# Substitutions in a minibinder against a PemK/MazF family toxin

The starting design is a 92-residue minibinder modelled with its third helix, the following loop and its fourth helix against a type II toxin-antitoxin system PemK/MazF family toxin from Phascolarctobacterium.

Target sequence: MVIKKWQIYTLNLNPVIGSEQSGTRPAIVVSSNSVNHLHQVTILPITSVKTVNPTIYPNEVYLPKEASHLSKDSIVLAHQIRTIDKRRLMTFVGTLTDEKLTAQITEAIAYQLGE

Starting design: MSIDELFKEFFKLAEELGISVEEFAFRKLGLSSRELRFAIHILRQAKWNRENGIKVRFPVEVYFGDFLEEAKKRDKKYAEKLLKELKKALNQ

This is the structural model for those sequences.
Amino acid sequence: MVIKKWQIYTLNLNPVIGSEQSGTRPAIVVSSNSVNHLHQVTILPITSVKTVNPTIYPNEVYLPKEASHLSKDSIVLAHQIRTIDKRRLMTFVGTLTDEKLTAQITEAIAYQLGE
Amino acid sequence: MSIDELFKEFFKLAEELGISVEEFAFRKLGLSSRELRFAIHILRQAKWNRENGIKVRFPVEVYFGDFLEEAKKRDKKYAEKLLKELKKALNQ
């Protein structure tokens, strides 16, 4: 299985530590394709929009469902950046191809990391 | 981008978004290239959301936090005017 930057997958959060709830969440791959050939990838979790007119912080990006192939409008969370084993990736959802959105995600990561 | 190119891009985006900016006063606030790049990033997001009919709130104080504090030290009157214009345009 070839994993590419900007692909969106469902992610298995099991096992969890302590009282944390287990669950499946969508996530977008943001590691480079040269790195994605290895055992680990870097992802940003995605959460669904819960409210009308949500607040979007500089380390977050609004992601319309039409661009993500997810069932709901969502928010990409650069502040929850993680490097994970590929075995946590479950179902392929789609690829984010809108260059304005990928640029926004890149800048949100830069904001998070102080670049 | 050079800092001059970053200023020009910011002014272009501000005009497109209806944000009143006095270019001479704004330049005297002394923004770094990094601060300008993030300001441009926020205005680009705002423009993109408007073009796509997406209604979101941008917390101006979080986006411009340290910059606005320093700006007030250099020109309090203009920095407060600029904050008002940014809130008007971005916190809809």

Binder helix 3 lies along the target's helical residues K100, L101, Q104, E107 and Y111. The binder loop pairs with the backbone of target P54 and I56 and covers target Y62 and P64, while helix 4 meets target Y57 and P58. All structures and binding changes are computed predictions, unconfirmed by measurement.

Every substitution is in the binder, and each trial is built on and compared with the incumbent, the best design so far.

## Trial 1. I54E and Y63K

I54E with Y63K in the binder is expected to lower affinity for the target sharply. In the incumbent, loop residue I54 rests on target Y62 and P64, while Y63 in helix 4 lies against target I56, Y57 and P58 and hydrogen-bonds to the backbone of the first two. The variant has no reliable pose. Charged groups may suit these largely nonpolar surfaces poorly, but the two effects cannot be separated. The starting design remains the incumbent.

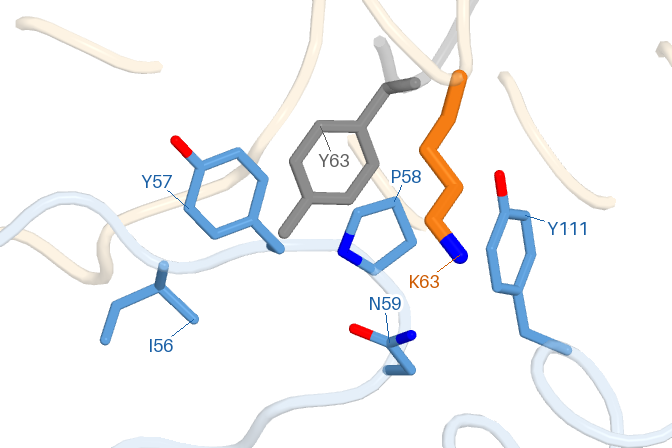
Y63K, laid onto the earlier design's pose near target I56, Y57 and P58, with the old side chain gray, the new one orange and target residues blue. These views use one predicted model apiece and draw its polar contacts as dashes; the text counts only contacts that most of the models share.

## Trial 2. I54F and P59M

The predicted binding change for I54F with P59M is a large decrease. Both sites are in the binder loop, where I54 touches target Y62 and P64, and P59 touches target T55 and Y57. The variant cannot be placed with confidence, so crowding by phenylalanine and loss of proline's rigidity are only possibilities. Neither substitution is kept.

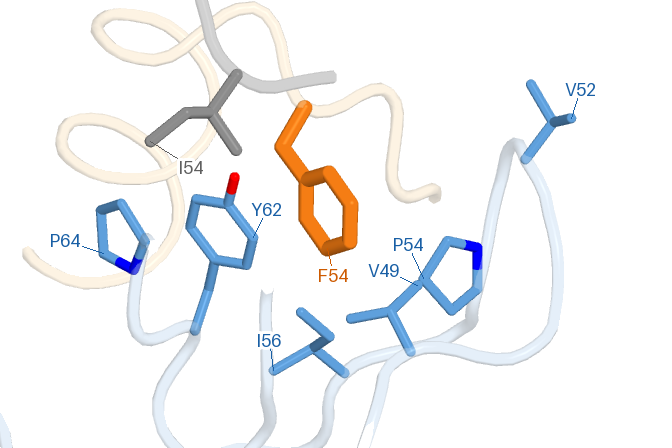
I54F beside target P54, I56, Y62 and P64.

## Trial 3. Q45D

What Q45D does, in the model, is reduce binding. Binder Q45, in helix 3, sits against target Q104, and no dependable pose emerges with aspartate. A shorter, negatively charged side chain may fail to span the gap and be costly to shield from water. Glutamine stays.

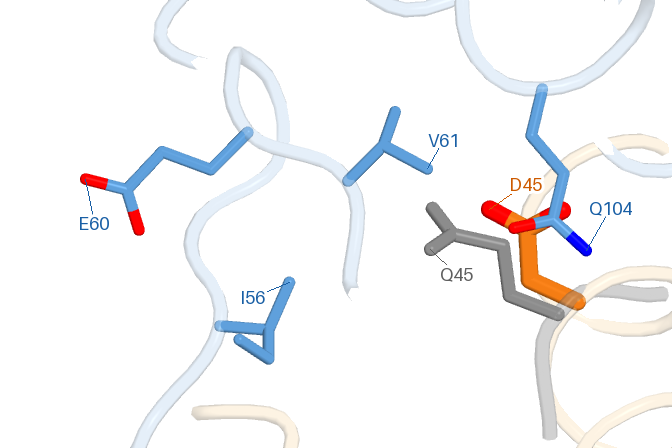
Q45D with target I56, E60, V61 and Q104.

## Trial 4. R37V and Y63I

R37V with Y63I, applied to this binder, is predicted to yield a looser complex. Binder R37, in helix 3, forms a salt bridge with target E107 and a hydrogen bond to the backbone of target E115. Valine's side chain can make neither, and isoleucine lacks the ring and hydroxyl that binder Y63 presents to the target loop. The variant's placement is uncertain, neither loss is isolated, and the pair is dropped.

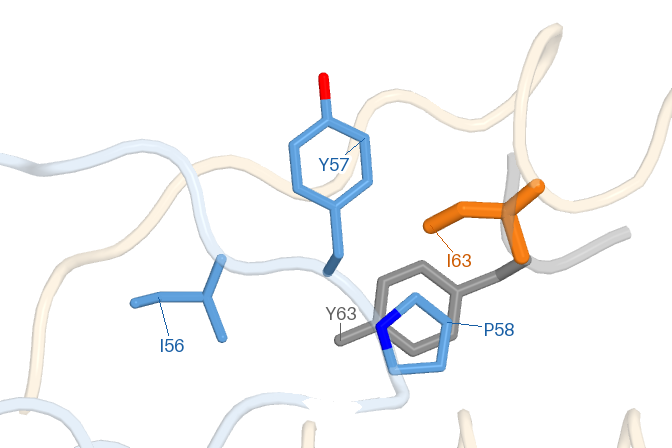
Y63I beside target I56, Y57 and P58.

## Trial 5. R57E

R57E in the binder is expected to leave affinity about intact. Loop residue R57 pairs its backbone with those of target P54 and I56, whereas glutamate only grazes target T55. Binder Q45, V56 and P59 each lose a contact too, but binder F38 reaches target G114, and binder H41 gains target A108 and a hydrogen bond to the backbone of target P58. These changes may offset one another. The incumbent is unchanged.

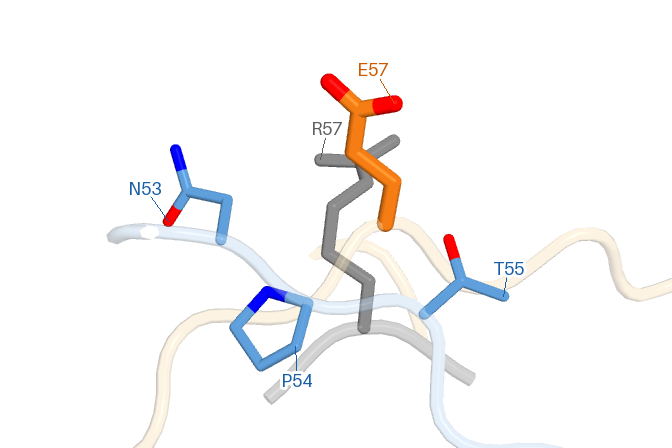
R57E near target N53, P54 and T55.

## Trial 6. P59E

For P59E, the computed change in binding is a decrease. The binder's proline lies against target T55 and Y57, and the glutamate variant finds no trustworthy pose. A larger, charged side chain may be a poor match for that surface, although no new contacts are available to support this. The substitution is discarded.

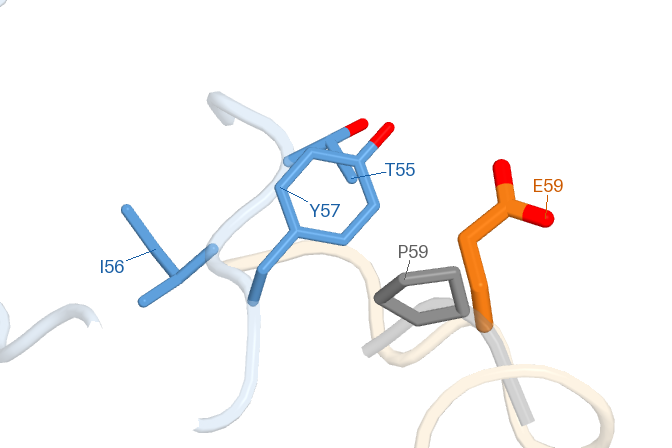
P59E alongside target T55, I56 and Y57.

## Trial 7. Q45D and K55R

The predicted effect of Q45D with K55R is to reduce binding. In the incumbent, Q45 contacts target Q104, while loop residue K55 only brushes target N53 and P54. The variant cannot be reliably positioned. Since Q45D alone behaves similarly, aspartate could account for the result, with no evident rescue by arginine. Neither is carried forward.

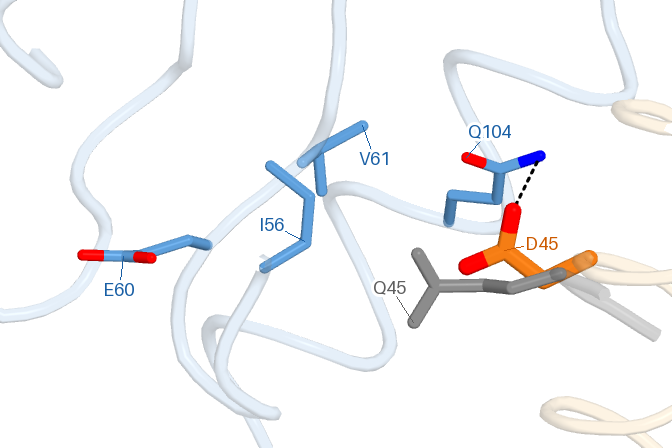
Q45D among target I56, E60, V61 and Q104.

## Trial 8. F38G

F38G yields a binder predicted to be about equivalent to the incumbent. Binder F38, in helix 3, leans on target Y111, and glycine makes no lasting contact with the target. The phenyl ring therefore appears to contribute little here, despite lying at the interface. The incumbent keeps F38.

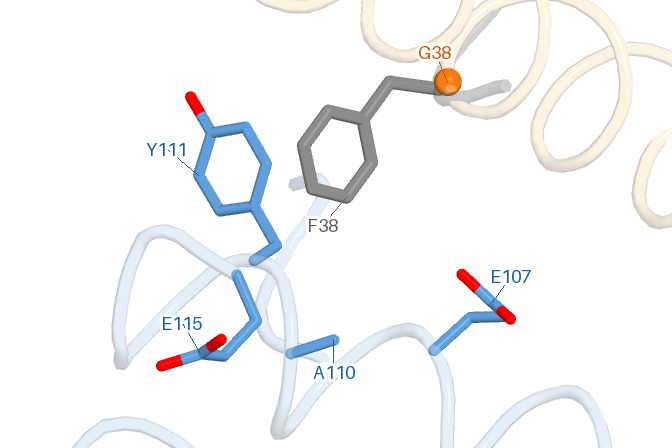
F38G facing target E107, A110, Y111 and E115.

## Trial 9. V62T

V62T in the binder is expected to raise affinity for the target. Valine, in helix 4, touches target Y57 and P58, and threonine retains only the contact with P58. The contacts do not explain the gain. Threonine is similar in size but more polar, which may suit a partly exposed site. The V62T design becomes the incumbent.

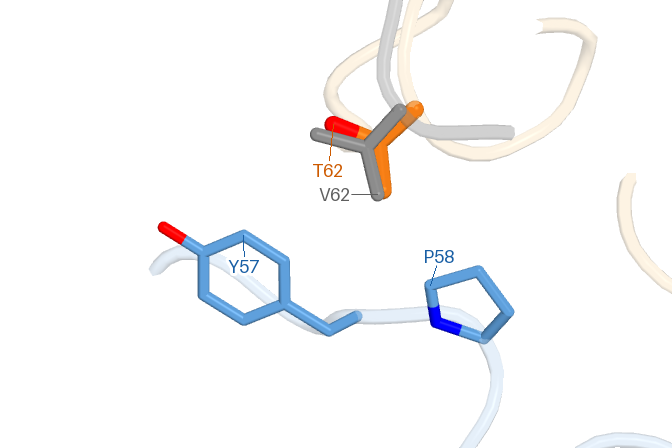
V62T beside target Y57 and P58.

## Trial 10. R44H and K55S

The modelled binding change for R44H with K55S is a decrease. Binder position 44, in helix 3, has no persistent target contact with either side chain. Serine at 55 replaces a glancing contact with a hydrogen bond to target N53, which binder R57 now also touches, but binder F58 loses target I56. The lost nonpolar contact may outweigh the new bond, though neither substitution can be singled out. Both are dropped.

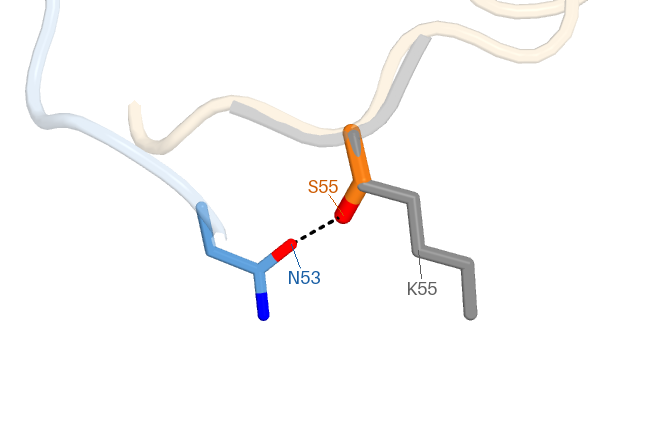
K55S next to target N53.

## Trial 11. R37F and Y63F

What R37F and Y63F do together is greatly reduce predicted binding. Binder F37 scarcely reaches target E107, giving up the salt bridge and the bond to target E115. Binder F63 still covers target Y57 and P58 but, lacking a hydroxyl, loses the bonds to the backbone of target I56 and Y57.

Nearby contacts also change: binder H41 trades target Q104 for a hydrogen bond to target E107, and binder T62 leaves target P58. The lost polar bonds are a plausible cause, with each site's share unknown. The V62T design stands.

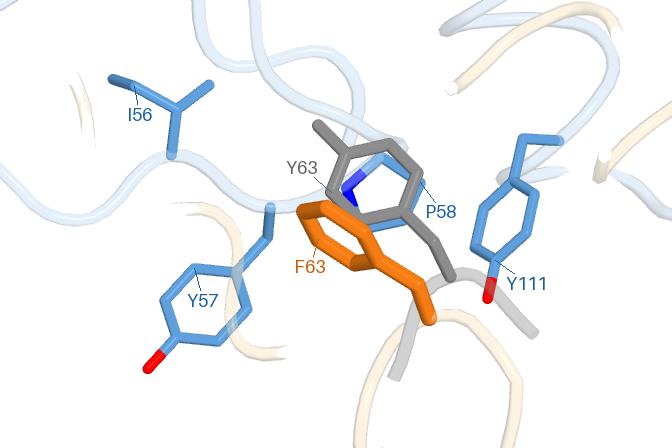
Y63F with target I56, Y57, P58 and Y111.

## Trial 12. W48Y and T62D

W48Y with T62D, applied to the incumbent, is predicted to yield a much tighter binder. In helix 3, W48 lies against target P64, K100 and L101. Tyrosine keeps the latter two and adds both packing and a hydrogen bond with target D98. Binder D62 stays on target P58 while its backbone bonds to target Y111, and binder E51 gains a salt bridge with target K100.

Tyrosine plausibly suits a patch where nonpolar surface adjoins a carboxylate, but the gain belongs to the pair. Both substitutions enter the incumbent.

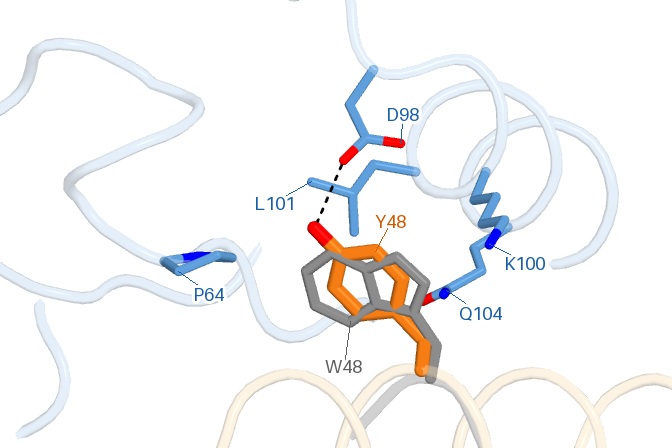
W48Y among target P64, D98, K100 and L101.

## Trial 13. I54A

I54A in the binder is expected to leave affinity essentially unchanged. Alanine keeps isoleucine's contact with target Y62 but not with target P64, which binder Y48 now covers. Binder N49 also meets target Y62 and binder R57 bonds to target T55, while the salt bridge to target K100 disappears. Neighbors seem able to compensate for the smaller side chain. The incumbent retains I54.

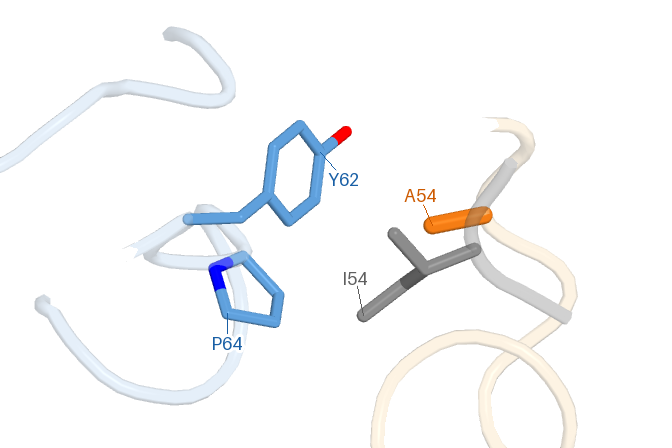
I54A beside target Y62 and P64.

## Trial 14. K55P

The predicted binding change for K55P is a large decrease. Lysine and proline both merely skim target N53 and P54, so the contacts offer no explanation. Proline restricts the backbone and removes an amide hydrogen, which may strain the binder loop close to where it pairs with the target. Lysine stays.

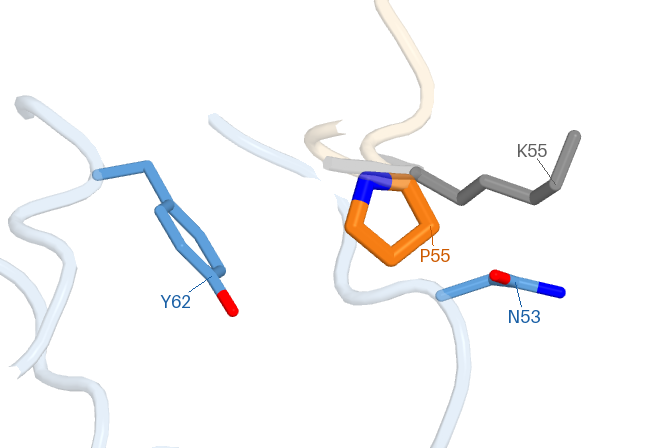
K55P near target N53 and Y62.

## Trial 15. F38Y and P59A

What F38Y and P59A do, by prediction, is boost binding. Binder F38 touches target A110 and Y111, whereas tyrosine keeps Y111 and hydrogen-bonds to the backbone of target E115. At binder position 59, alanine gives up target T55, keeps target Y57 and forms a backbone bond with target I56, plausibly through the amide hydrogen that proline lacks.

Elsewhere, binder R34 engages target G114 and E115, and binder Q45 bonds to the backbone of target E60. Binder Y63 loses its bond to target I56, and binder R37 fits less closely against target E107. Either substitution could drive the gain, and both are carried forward.

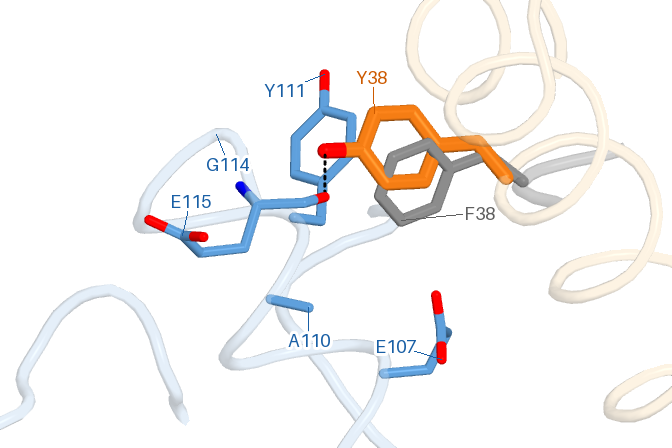
F38Y with target A110, Y111, G114 and E115.

## Trial 16. Q45R

Q45R, applied to this binder, is predicted to yield a much looser complex. Arginine preserves glutamine's contacts with target E60 and Q104 and adds packing and a hydrogen bond at target P58. However, the pose shifts. Binder N49, N52 and I54 gain contacts, while binder R34 loses target G114 and E115 and binder R37 loses its salt bridge. The longer side chain appears to win local contacts at the expense of the seating of helix 3. Glutamine is retained.

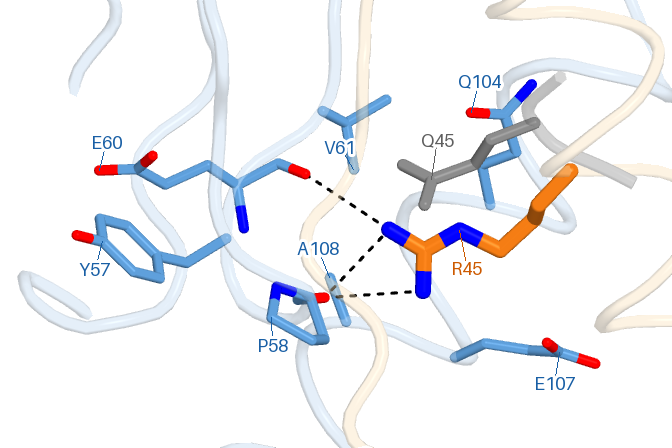
Q45R amid target P58, E60, Q104 and E107.

## Trial 17. Y38S and G65Y

Y38S with G65Y in the binder is expected to lower affinity substantially. Serine hardly reaches target Y111 and loses tyrosine's bond to the backbone of target E115. Binder G65, in a loop, has no stable target contact, and tyrosine there only grazes target Y111. Losing Y38 may matter, but F38G is tolerated in an earlier design, so replacing a flexible loop glycine may also be responsible. Neither is kept.

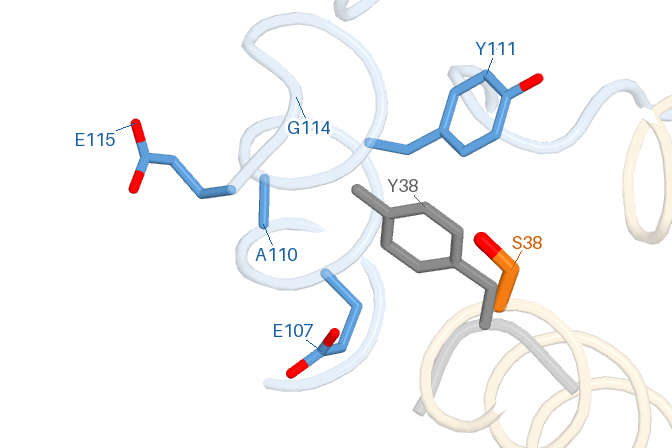
Y38S facing target A110, Y111, G114 and E115.

## Trial 18. R37K

For R37K, the computed change in binding is negligible. Arginine bridges to target E107 and bonds to the backbone of target E115, whereas lysine holds no consistent target contact. Those bonds thus appear dispensable in this design, although the retained positive charge may still help near the acidic target residues. The incumbent keeps R37.

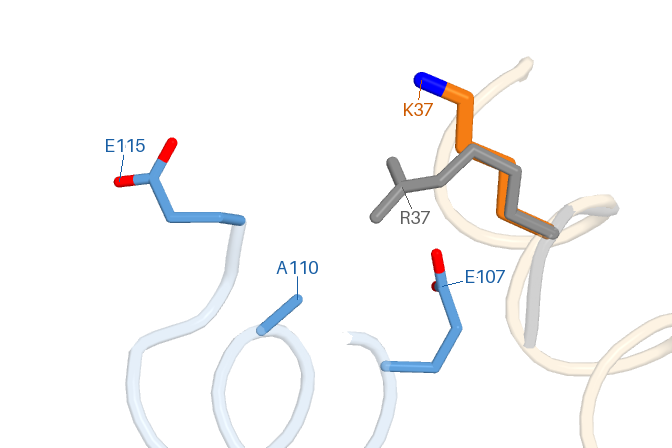
R37K near target E107, A110 and E115.

## Trial 19. R34K and K55Q

What R34K and K55Q do is leave predicted binding about as it was. In helix 3, lysine reproduces arginine's hydrogen bond to the backbone of target G114 and its contact with target E115. In the loop, glutamine rests on target N53 as lysine does. Long polar side chains seem interchangeable in these two cases, and the incumbent stands.

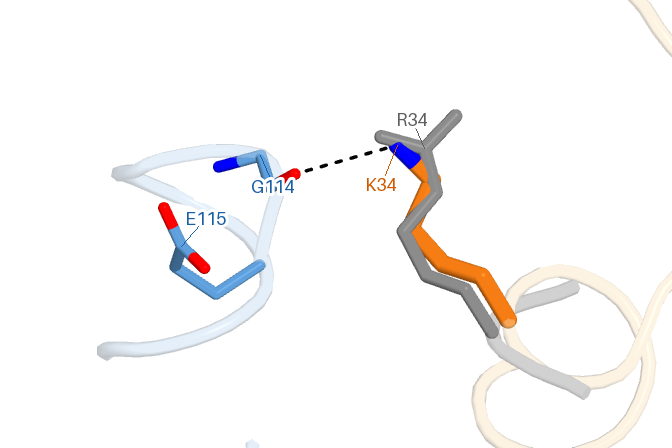
R34K beside target G114 and E115.

## The best design and what the target favors

The best design comes from trial 15. It carries F38Y, W48Y, P59A and V62D relative to the start and is predicted to bind far better, with a confidently modelled interface.

Final design: MSIDELFKEFFKLAEELGISVEEFAFRKLGLSSRELRYAIHILRQAKYNRENGIKVRFAVEDYFGDFLEEAKKRDKKYAEKLLKELKKALNQ

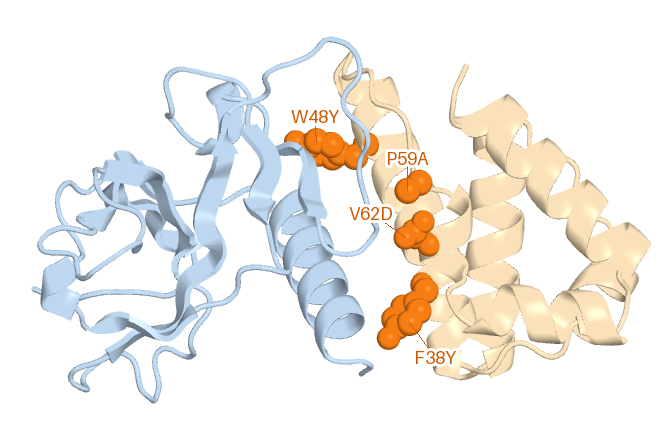
The whole final complex, with the target pale blue, the binder pale orange and side chains that differ from the start as orange spheres.

Along binder helix 3, the predictions favor side chains that both pack and hydrogen-bond: Y48 at target D98, K100 and L101, H41 at target P58, Q104 and E107, and Y38 at target Y111 and E115. The evidence for each tyrosine comes from paired substitutions. Between them, position 45 favors neutral glutamine against target E60 and Q104. Binder R34 and R37 face the target's acidic end and tolerate lysine, while binder E51 pairs with target K100.

The binder loop holds the target loop largely through its backbone, with V56 providing nonpolar packing and alanine favored at 59 alongside Y38. In helix 4, the predictions favor a small polar residue at 62 and tyrosine at 63, over target Y57 and P58. Every variant lacking binder Y63 fares worse, although each carries a second substitution.

The clearest changes to avoid in the binder are aspartate or arginine at 45, proline at 55 and glutamate at 59, each of which lowers predicted affinity on its own.